The target is an M48 family metallopeptidase from Eubacteriales, possibly a single domain of it.

Target sequence: MIDYKLVLSARRTLALEITDNLEVLVRAPMKLGKDKIDDFVVSHYDWIEKHMEKARIRQEKYPEPDDAEIRELIIKAKQYLPVRTVHFAELMGLKPRHVKITSAQKRLGSCSGKNGICFSWRLMRYPEAAIDYVIVHELAHIEHKNHGKLFYNRIEEILPDFRERRAALR

Starting binder, a nanobody numbered sequentially along its chain: QVQLQESGGGLVQAGGSLRLSCKASGITFSSYHMTWYRQAPGKERELVALIGRRGIIYTVDSVKGRFTISRDNVQNTVYLEMNNLKPEDTAVYYCNARRFDSPRQYWGQGTQVTVSS

Folding the sequences together gives this model.
């Protein structure tokens, strides 16, 4: 049996992920039995093996920052991202409710339904072109709440090369 | 030659108010985002408030509701109105100017703000 960490919540479905520490994490509904959770993990062994290997390769190429590097990245994020966001917001004619810096691991940026924008300090590890893409992406969500044609057309108006910038995020 | 000159710093008791000014010369002021930073002894410089060329304002949470940034494009001056000052607001306050299409930033020399308890 593969060892896994379990997080129970008010969700309706099971989910698997590989954490940055090369751990299998299962997110499951609160009322689901352990045998069902174990069956779910067993039935996805090929997925787990594949994604563990991908994560191991990524970790070798891009090691997790230590505490000193993290503190430096947070400082840079708080100094740079609000300035850059205001710039693009004015260019796009948009007004975010706020800009905040977070420690999110899975999302480099987010836009709430009330147009609050958050960025992970992890974004600062990427080239400026990729940072700008994430900023414009989250601002475009003020106008377009999904990833449809109008959303990407808006991004392309501001950043015609957005596909190249997005590719730099991998 | 670009110059940013801060003024309005000083010593004030907690709960008091100060108004910082930063007068710019040698730039097309209306084309610049203007930012106030501060640096306390032994700490990293931190962004306090900024105002875009079209007037979009960002203020950090620790001073929100107490500090107000504004600009006067006729006088080429950015202001920081600081109310309900606290000892933790003690720092050197720096004015900064930046344009979208340039990596170059301009900095003032700083003005000392000291808040006694």
């Amino acid at each position: 049996m593969i060892d896994y960490k379990l997080v129970l919540s008010a969700r309706r479905t099971l989910a698997l992920e590989i954490t940055d520490n090369l751990e299998v994490l299962v997110r499951a509904p609160m009322k689901l039995g352990k045998d069902k959770i174990d069956d779910f993990v067993v039935s996805h062994y090929d997925w787990i093996e594949k994604h563990m290997e991908k994560a191991r390769i990524r970790q070798e190429k891009y090691p997790e920052p230590d505490d000193a590097e993290i503190r430096e990245l947070i400082i840079k994020a708080k100094q740079y991202l609000p300035v850059r966001t205001v710039h693009f917001a004015e260019l796009m004619g948009l007004k975010p409710r706020h800009v905040k810096i977070t420690s999110a691991q899975k999302r480099l940026g987010s836009c709430s339904g009330k147009n609050g924008i958050c960025f992970s300090w992890r974004l600062m590890r990427y080239p400026e072109a990729a940072i700008d893409y994430v900023i414009v992406h989250e601002l475009a969500h003020i106008e377009h709440k999904n990833h449809g044609k109008l959303f990407y057309n808006r991004i392309e108006e501001i950043l015609p090369d957005f596909r190249e910038r997005r590719a730099a995020l991998r | 030659q670009v110059q940013l000159q801060e003024s309005g710093g000083g010593l004030v008791q907690a709960g008091g108010s100060l108004r910082l000014s930063c007068k710019a010369s040698g730039i097309t002021f209306s084309s610049y985002h203007m930012t106030w930073y501060r640096q306390a002894p032994g700490k990293e410089r931190e962004l306090v408030a900024l105002i875009g060329r079209r007037g979009i304002i960002y203020t950090v949470d620790s001073v929100k509701g107490r500090f107000t940034i504004s600009r006067d494009n006729v006088q080429n001056t950015v202001y920081l109105e600081m109310n309900n000052l606290k000892p933790e607001d003690t720092a050197v306050y720096y004015c900064n100017a930046r344009r979208f299409d340039s990596p170059r930033q301009y900095w003032g020399q700083g003005t000392q703000v000291t808040v006694s308890s």

All structures and binding outcomes here are computed predictions, not experimental measurements.

## Variant 1: L50W

The starting nanobody serves as the first template. Tryptophan replaces its CDR2 residue L50, which rests against P82, V83 and V86 on a target helix. The variant is predicted to bind far more weakly, and L50 is kept. No reliable binding mode emerges, so new contacts cannot be assigned. The rigid indole may be too large for the space that leucine fills.

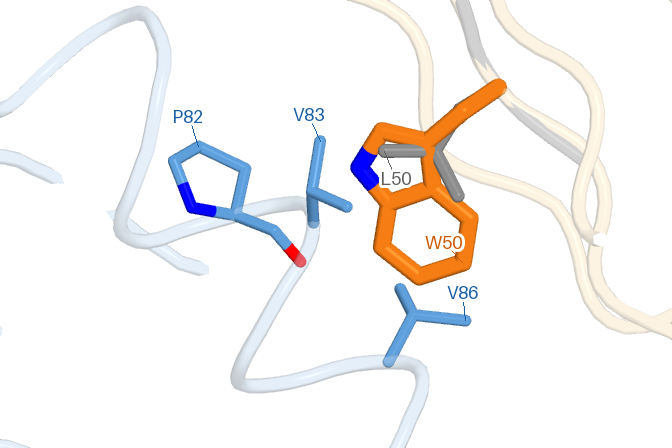
L50W overlaid on the template's pose near target P82, V83 and V86, with the old side chain in gray, the new one in orange and target residues in blue. The close-ups each come from a single predicted structure, whose polar contacts are dashed; some don't hold up in repeat predictions, and the text doesn't count them.

## Variant 2: H33L

In CDR1, H33 only grazes target V83, H87 and E90. Changing it to leucine has a large positive predicted effect, and this variant becomes the template. L33 sits against target V83 and V86, and binder F100 also picks up a contact with V83. An aliphatic side chain probably covers these valines better than the polar imidazole does, extending the hydrophobic contact that binder L50 already makes.

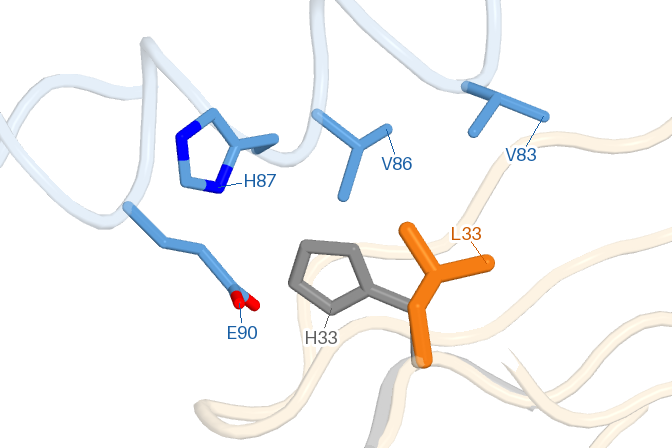
H33L with target V83, V86, H87 and E90.

## Variant 3: G52Y

This substitution puts tyrosine in place of G52, a CDR2 residue that makes only marginal contact with target V86 and E90. It is predicted to be severely damaging and is not retained. The modelled complex is too uncertain to interpret. Glycine has just a hydrogen for a side chain, and its light contact may mark a place where the loop passes too close to the helix to admit a ring.

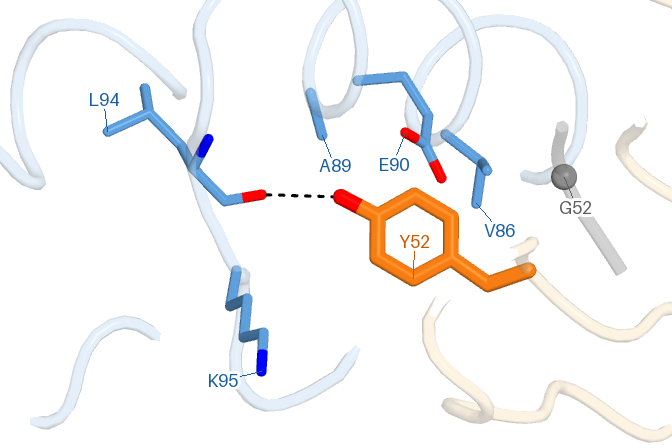
G52Y with target V86, A89, E90, L94 and K95.

## Variant 4: G55S

G55, further along CDR2, hydrogen bonds through its backbone to target E90. With serine here, the nanobody is predicted to bind more weakly, so the template stands. S55 makes the same backbone bond, and the contacts do not account for the loss.

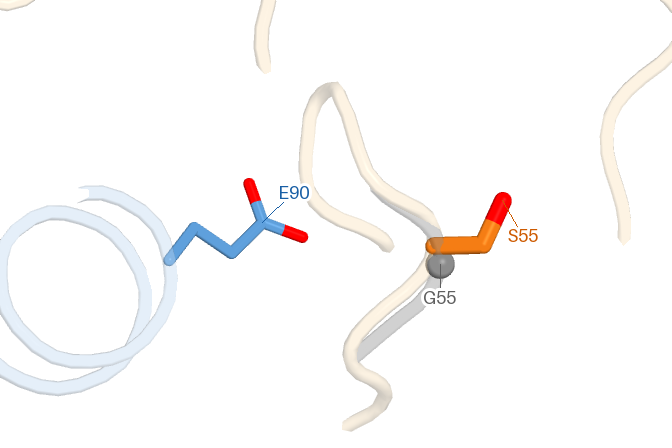
G55S beside target E90.

## Variant 5: L50Y

Tyrosine now replaces binder L50 over the nonpolar patch formed by target P82, V83 and V86. The predicted effect is strongly negative, and leucine stays. As with tryptophan, the nanobody finds no dependable placement. A flat ring may fit this surface poorly, and the hydroxyl could add a cost if buried without a partner.

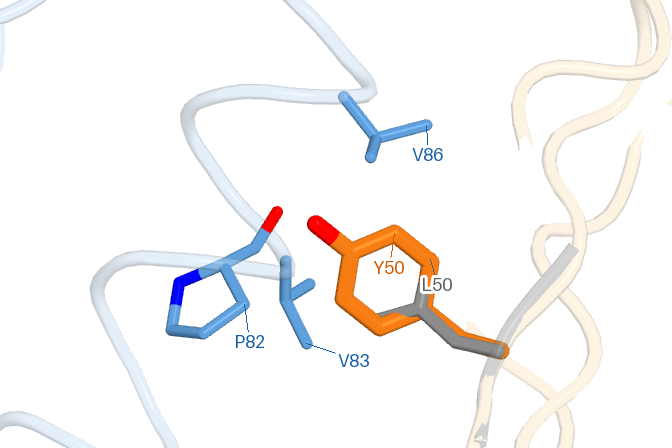
L50Y overlaid on the template's pose, with target P82, V83 and V86.

## Variant 6: G52A

Alanine adds a single methyl group at binder G52, which lies at the edge of contact with target V86 and E90. Predicted binding is much weaker, and the variant is set aside. A52 presses against E90, and contacts shift elsewhere: binder L50 loses target P82 while binder L47 gains it, and binder F100 trades target V83 for F88. Even a methyl group seems enough to change how the nanobody sits on the helix.

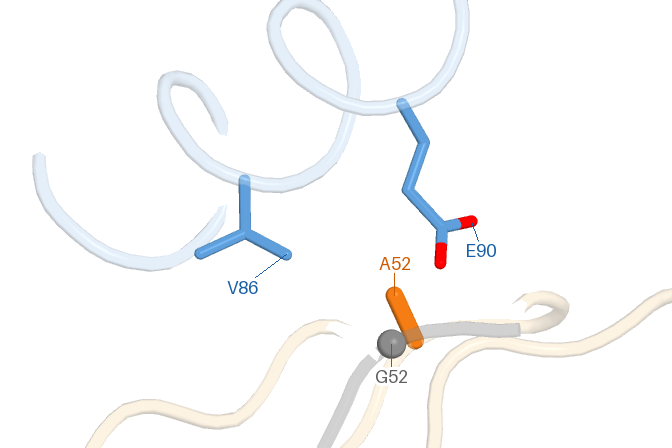
G52A with target V86 and E90.

## Variant 7: R54K

In the template, CDR2 residue R54 lies against target E90 and hydrogen bonds to it through the binder backbone. Lysine at this position is predicted to be advantageous and is carried forward. K54 keeps these interactions and adds a hydrogen bond to the backbone of E90, one that R54 makes in the starting design but lacks in the template. Binder F100 also moves from target V83 to F88. Lysine preserves the positive charge, and its compact amino group may reach the target backbone more easily than a broad guanidinium.

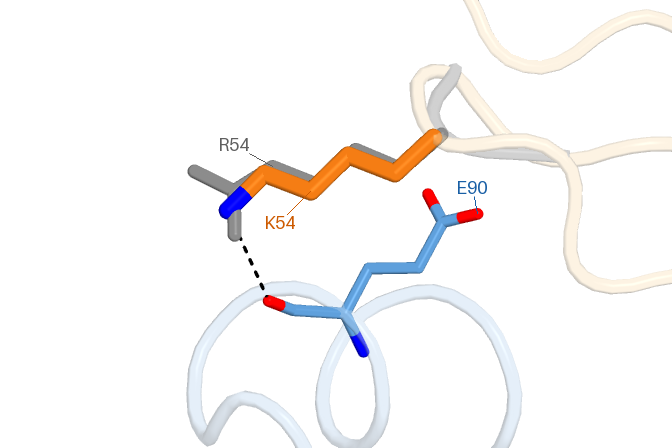
R54K beside target E90.

## Variant 8: G55H

Histidine replaces binder G55, whose contact is a backbone hydrogen bond to target E90. The substitution is predicted to be tolerated, without a gain, and the template keeps glycine. H55 retains the bond. Since histidine is larger than serine, simple crowding is unlikely to explain the earlier G55S result.

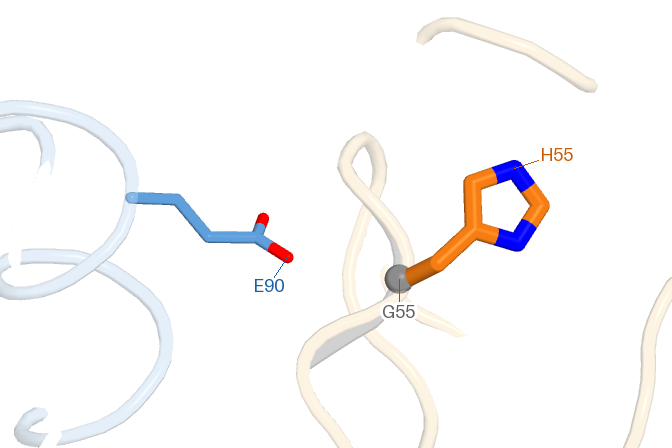
G55H beside target E90.

## Variant 9: K54Y

Binder K54 touches target E90, bonds to it through the binder main chain and also bonds to the backbone of E90. Exchanging it for tyrosine has a large negative predicted effect, so lysine remains. Y54 keeps the first two interactions but loses the bond to the target backbone. The arginine template also lacks that bond, so the size of the drop may owe more to losing a flexible, positively charged side chain beside the glutamate.

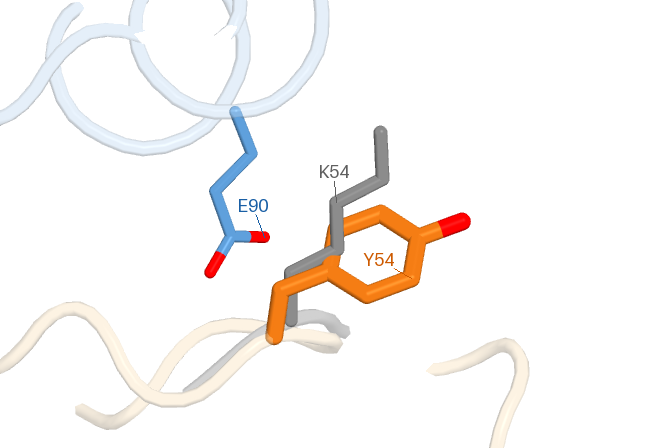
K54Y beside target E90.

## Variant 10: F100P

CDR3 residue F100, which lies across target R84, H87 and F88, is changed to proline. Predicted binding is essentially unchanged, and the substitution is not adopted. P100 still touches H87 and forms a backbone hydrogen bond with R84, while the F88 contact disappears and binder L33 loses target V83. The new bond may offset these losses, or the phenyl ring may contribute little to begin with.

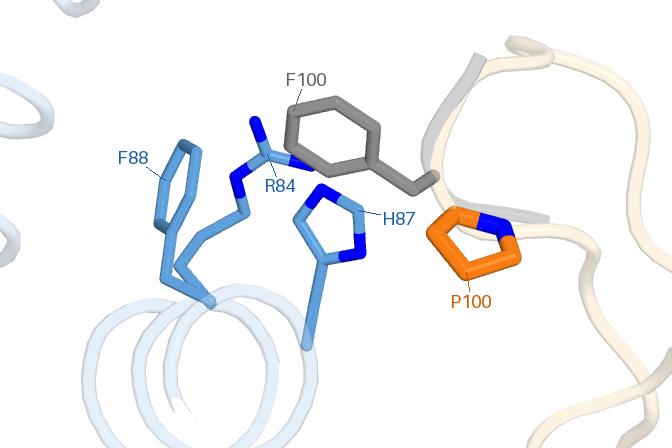
F100P with target R84, H87 and F88.

## Variant 11: G52A

Alanine is introduced at binder position 52 again, now in the template carrying K54, where G52 still only brushes target V86 and E90. The variant is predicted to bind far more weakly and is dropped. A52 itself makes little contact. Binder R53 gains a salt bridge with E90, but binder L33 loses V86, L50 loses P82, and K54 loses its bond to the E90 backbone. The added salt bridge apparently cannot make up for a disturbed fit across the interface.

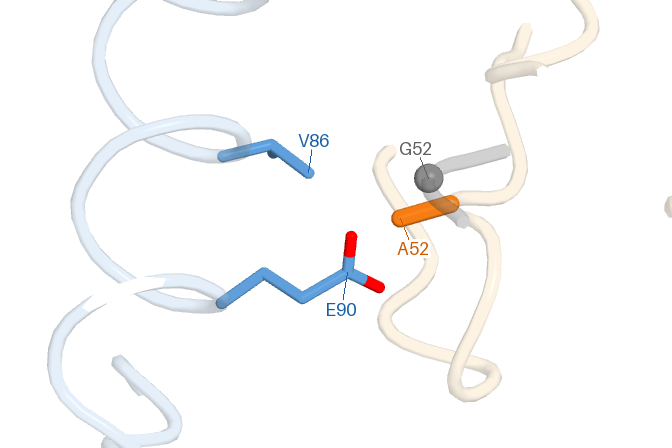
G52A in the K54 template, with target V86 and E90.

## Variant 12: R98W

Tryptophan replaces R98, a CDR3 residue in contact with target V83. This variant is predicted to bind more tightly and becomes the template. W98 spreads over target V83, R84 and H87, and binder framework residue Y37 gains a contact with target Q79. The broad indole probably covers more of the helix, and removing a positive charge near target R84 may also help.

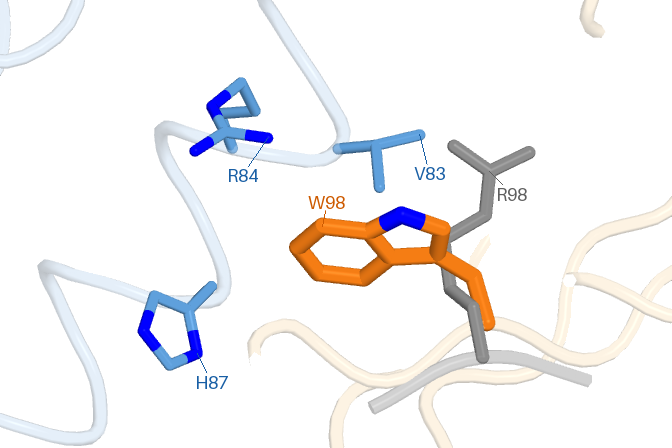
R98W with target V83, R84 and H87.

## Variant 13: G52N

Asparagine, small and polar, takes the place of binder G52 next to target V86 and E90. The substitution is predicted to be highly damaging, and glycine is retained. No trustworthy complex is obtained. Asparagine can often adopt the backbone angles that glycine favors, so the result leans toward a lack of room, although a change in loop shape cannot be excluded.

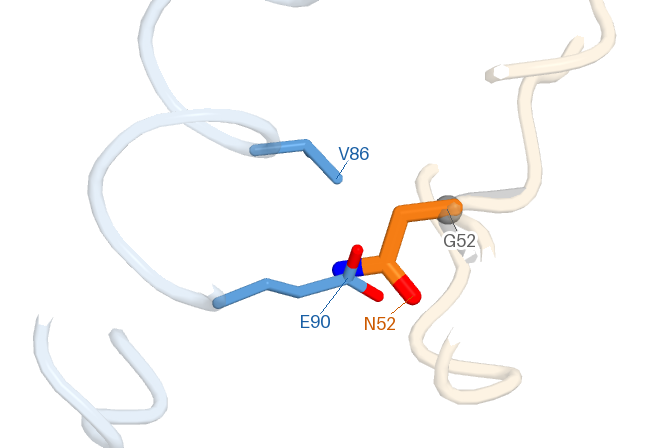
G52N overlaid on the template's pose, with target V86 and E90.

## Variant 14: L50F

Phenylalanine offers a wholly nonpolar ring in place of binder L50, which contacts target P82, V83 and V86. Binding is predicted to weaken sharply, and the template is unchanged. The binding mode is again unresolved. Phenylalanine has no hydroxyl, so the problem shared by the aromatic residues here is probably size and shape rather than polarity.

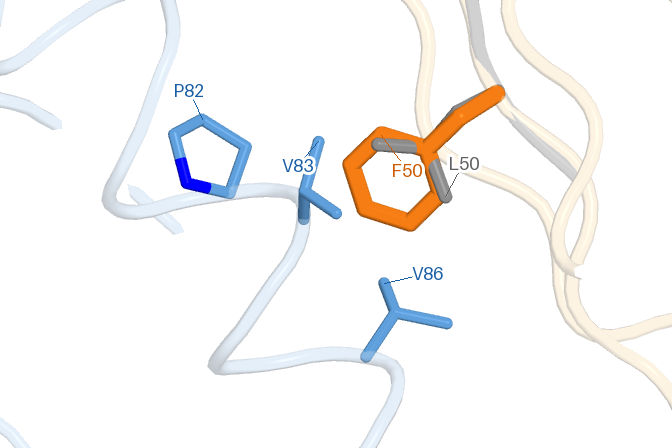
L50F overlaid on the template's pose, with target P82, V83 and V86.

## Variant 15: L33D

Binder L33, which in this template touches target V83, V86 and H87, is replaced by aspartate. The predicted effect is negative and large, so leucine is kept. D33 loses these contacts and places a negative charge close to target E90. Repulsion and the loss of nonpolar cover over the valines probably both contribute, in keeping with the earlier preference for leucine over histidine.

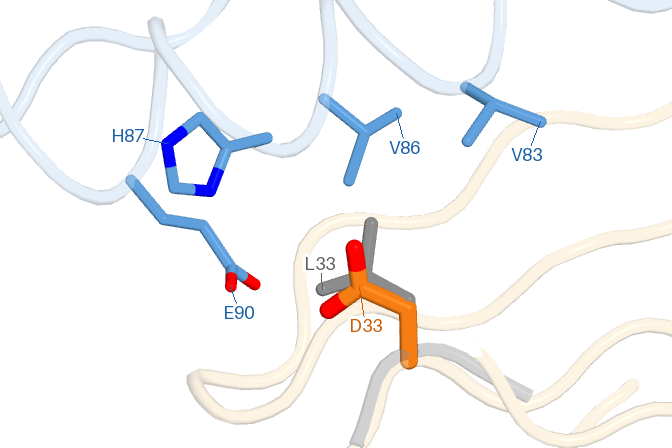
L33D with target V83, V86, H87 and E90.

## Variant 16: G52Y

Tyrosine returns at binder position 52, this time alongside K54 and W98, replacing a glycine that skims target V86 and E90. The variant is predicted to bind much more weakly and is not carried forward. Its position on the target cannot be assigned with confidence. The substitutions adopted elsewhere do not appear to have made room for a side chain here.

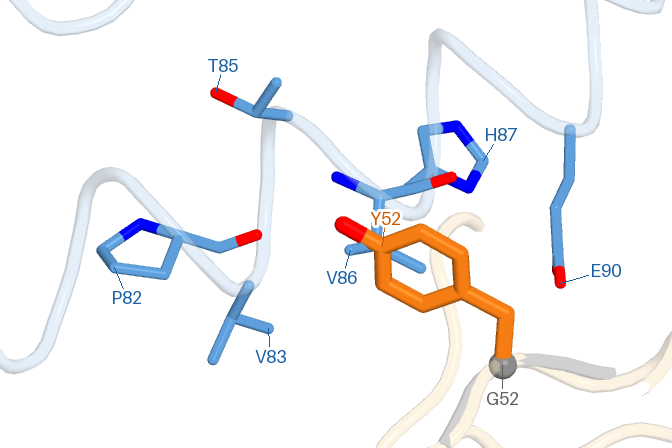
G52Y overlaid on the template's pose, with target P82, V83, T85, V86, H87 and E90.

## Variant 17: R53K

R53 in CDR2 hydrogen bonds to target E90 through the binder backbone. Lysine here is predicted to be neutral, and the template retains arginine. K53 makes the same bond, as expected for an interaction that does not use the side chain. Both residues are positive, so the comparison leaves open whether the charge matters.

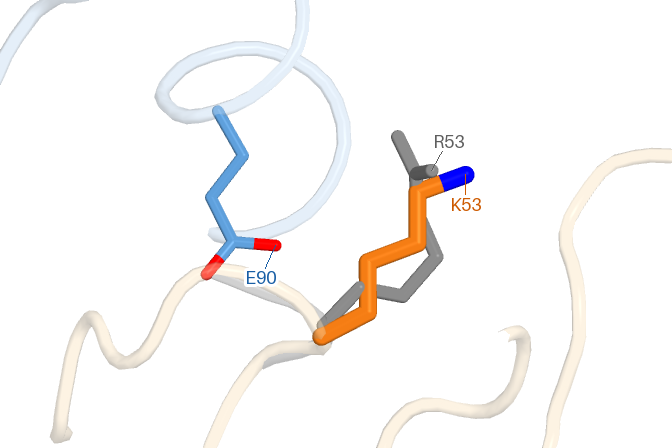
R53K beside target E90.

## Variant 18: F100N

Asparagine replaces binder F100, removing the ring that meets target R84, H87 and F88. The change is predicted to be tolerated but brings no advantage, and F100 stays. N100 contacts only H87. Elsewhere, binder R104 forms a salt bridge with target E128 while also approaching the like-charged target R84. Together with the proline variant, this suggests that an aromatic ring is dispensable here, though other contacts may compensate in each case.

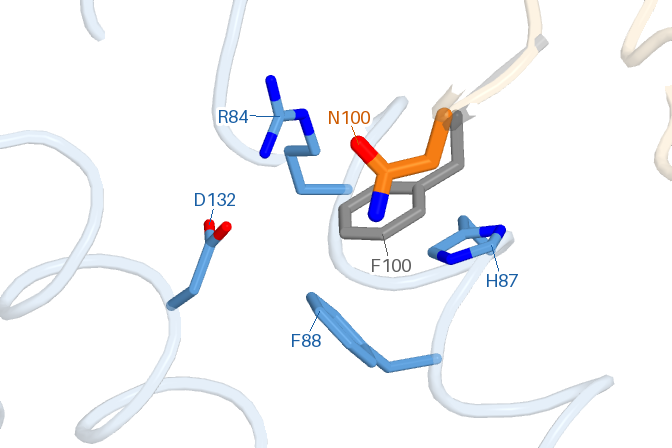
F100N with target R84, H87, F88 and D132.

## Final design and target preferences

The best design carries H33L, R54K and R98W. It is predicted to bind far more tightly than the starting nanobody, with a confidently modelled interface.

Final sequence: QVQLQESGGGLVQAGGSLRLSCKASGITFSSYLMTWYRQAPGKERELVALIGRKGIIYTVDSVKGRFTISRDNVQNTVYLEMNNLKPEDTAVYYCNAWRFDSPRQYWGQGTQVTVSS

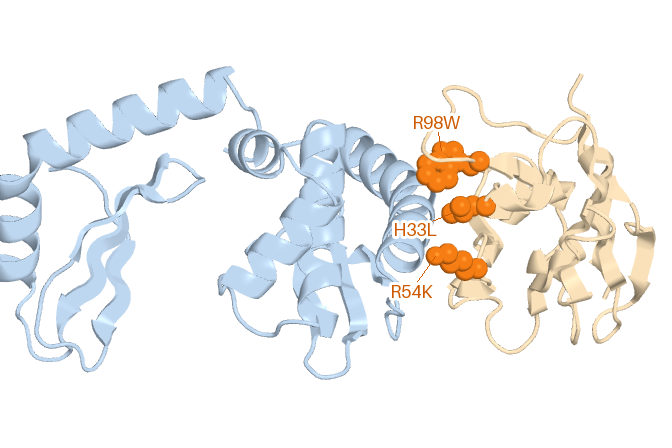
The final complex, with the target in pale blue, the binder in pale orange and side chains that differ from the start as orange spheres.

The predictions favor a binder that follows the target helix from I75 to E90. At its nonpolar patch, formed by P82, V83 and V86, they favor leucine at binder positions 33 and 50. Histidine and aspartate are disfavored at 33, as is every aromatic residue tried at 50. A large ring is favored instead at binder position 98, where tryptophan spans target V83, R84 and H87. Binder position 100 is more permissive, accepting proline or asparagine.

Target E90 is the modelled polar anchor, held by backbone hydrogen bonds from binder residues 53 to 56. Here the predictions favor glycine at 52, where even alanine is costly, and a positive side chain at 54, with lysine preferred to arginine and tyrosine best avoided. Position 53 accepts arginine or lysine, and position 55 accepts glycine or histidine more readily than serine.

Other modelled contacts are untested by substitution: binder I56 meets target V86, A89 and E90, binder Y58 meets target P82 and V99, and framework residues Y37, E44, R45 and L47 gather around target I75 and Q79. Overall, the predictions favor closely fitted aliphatic side chains over the valines, a broad ring beside R84 and H87, and a CDR2 loop that approaches E90 without added bulk at position 52 or a negative charge at position 33.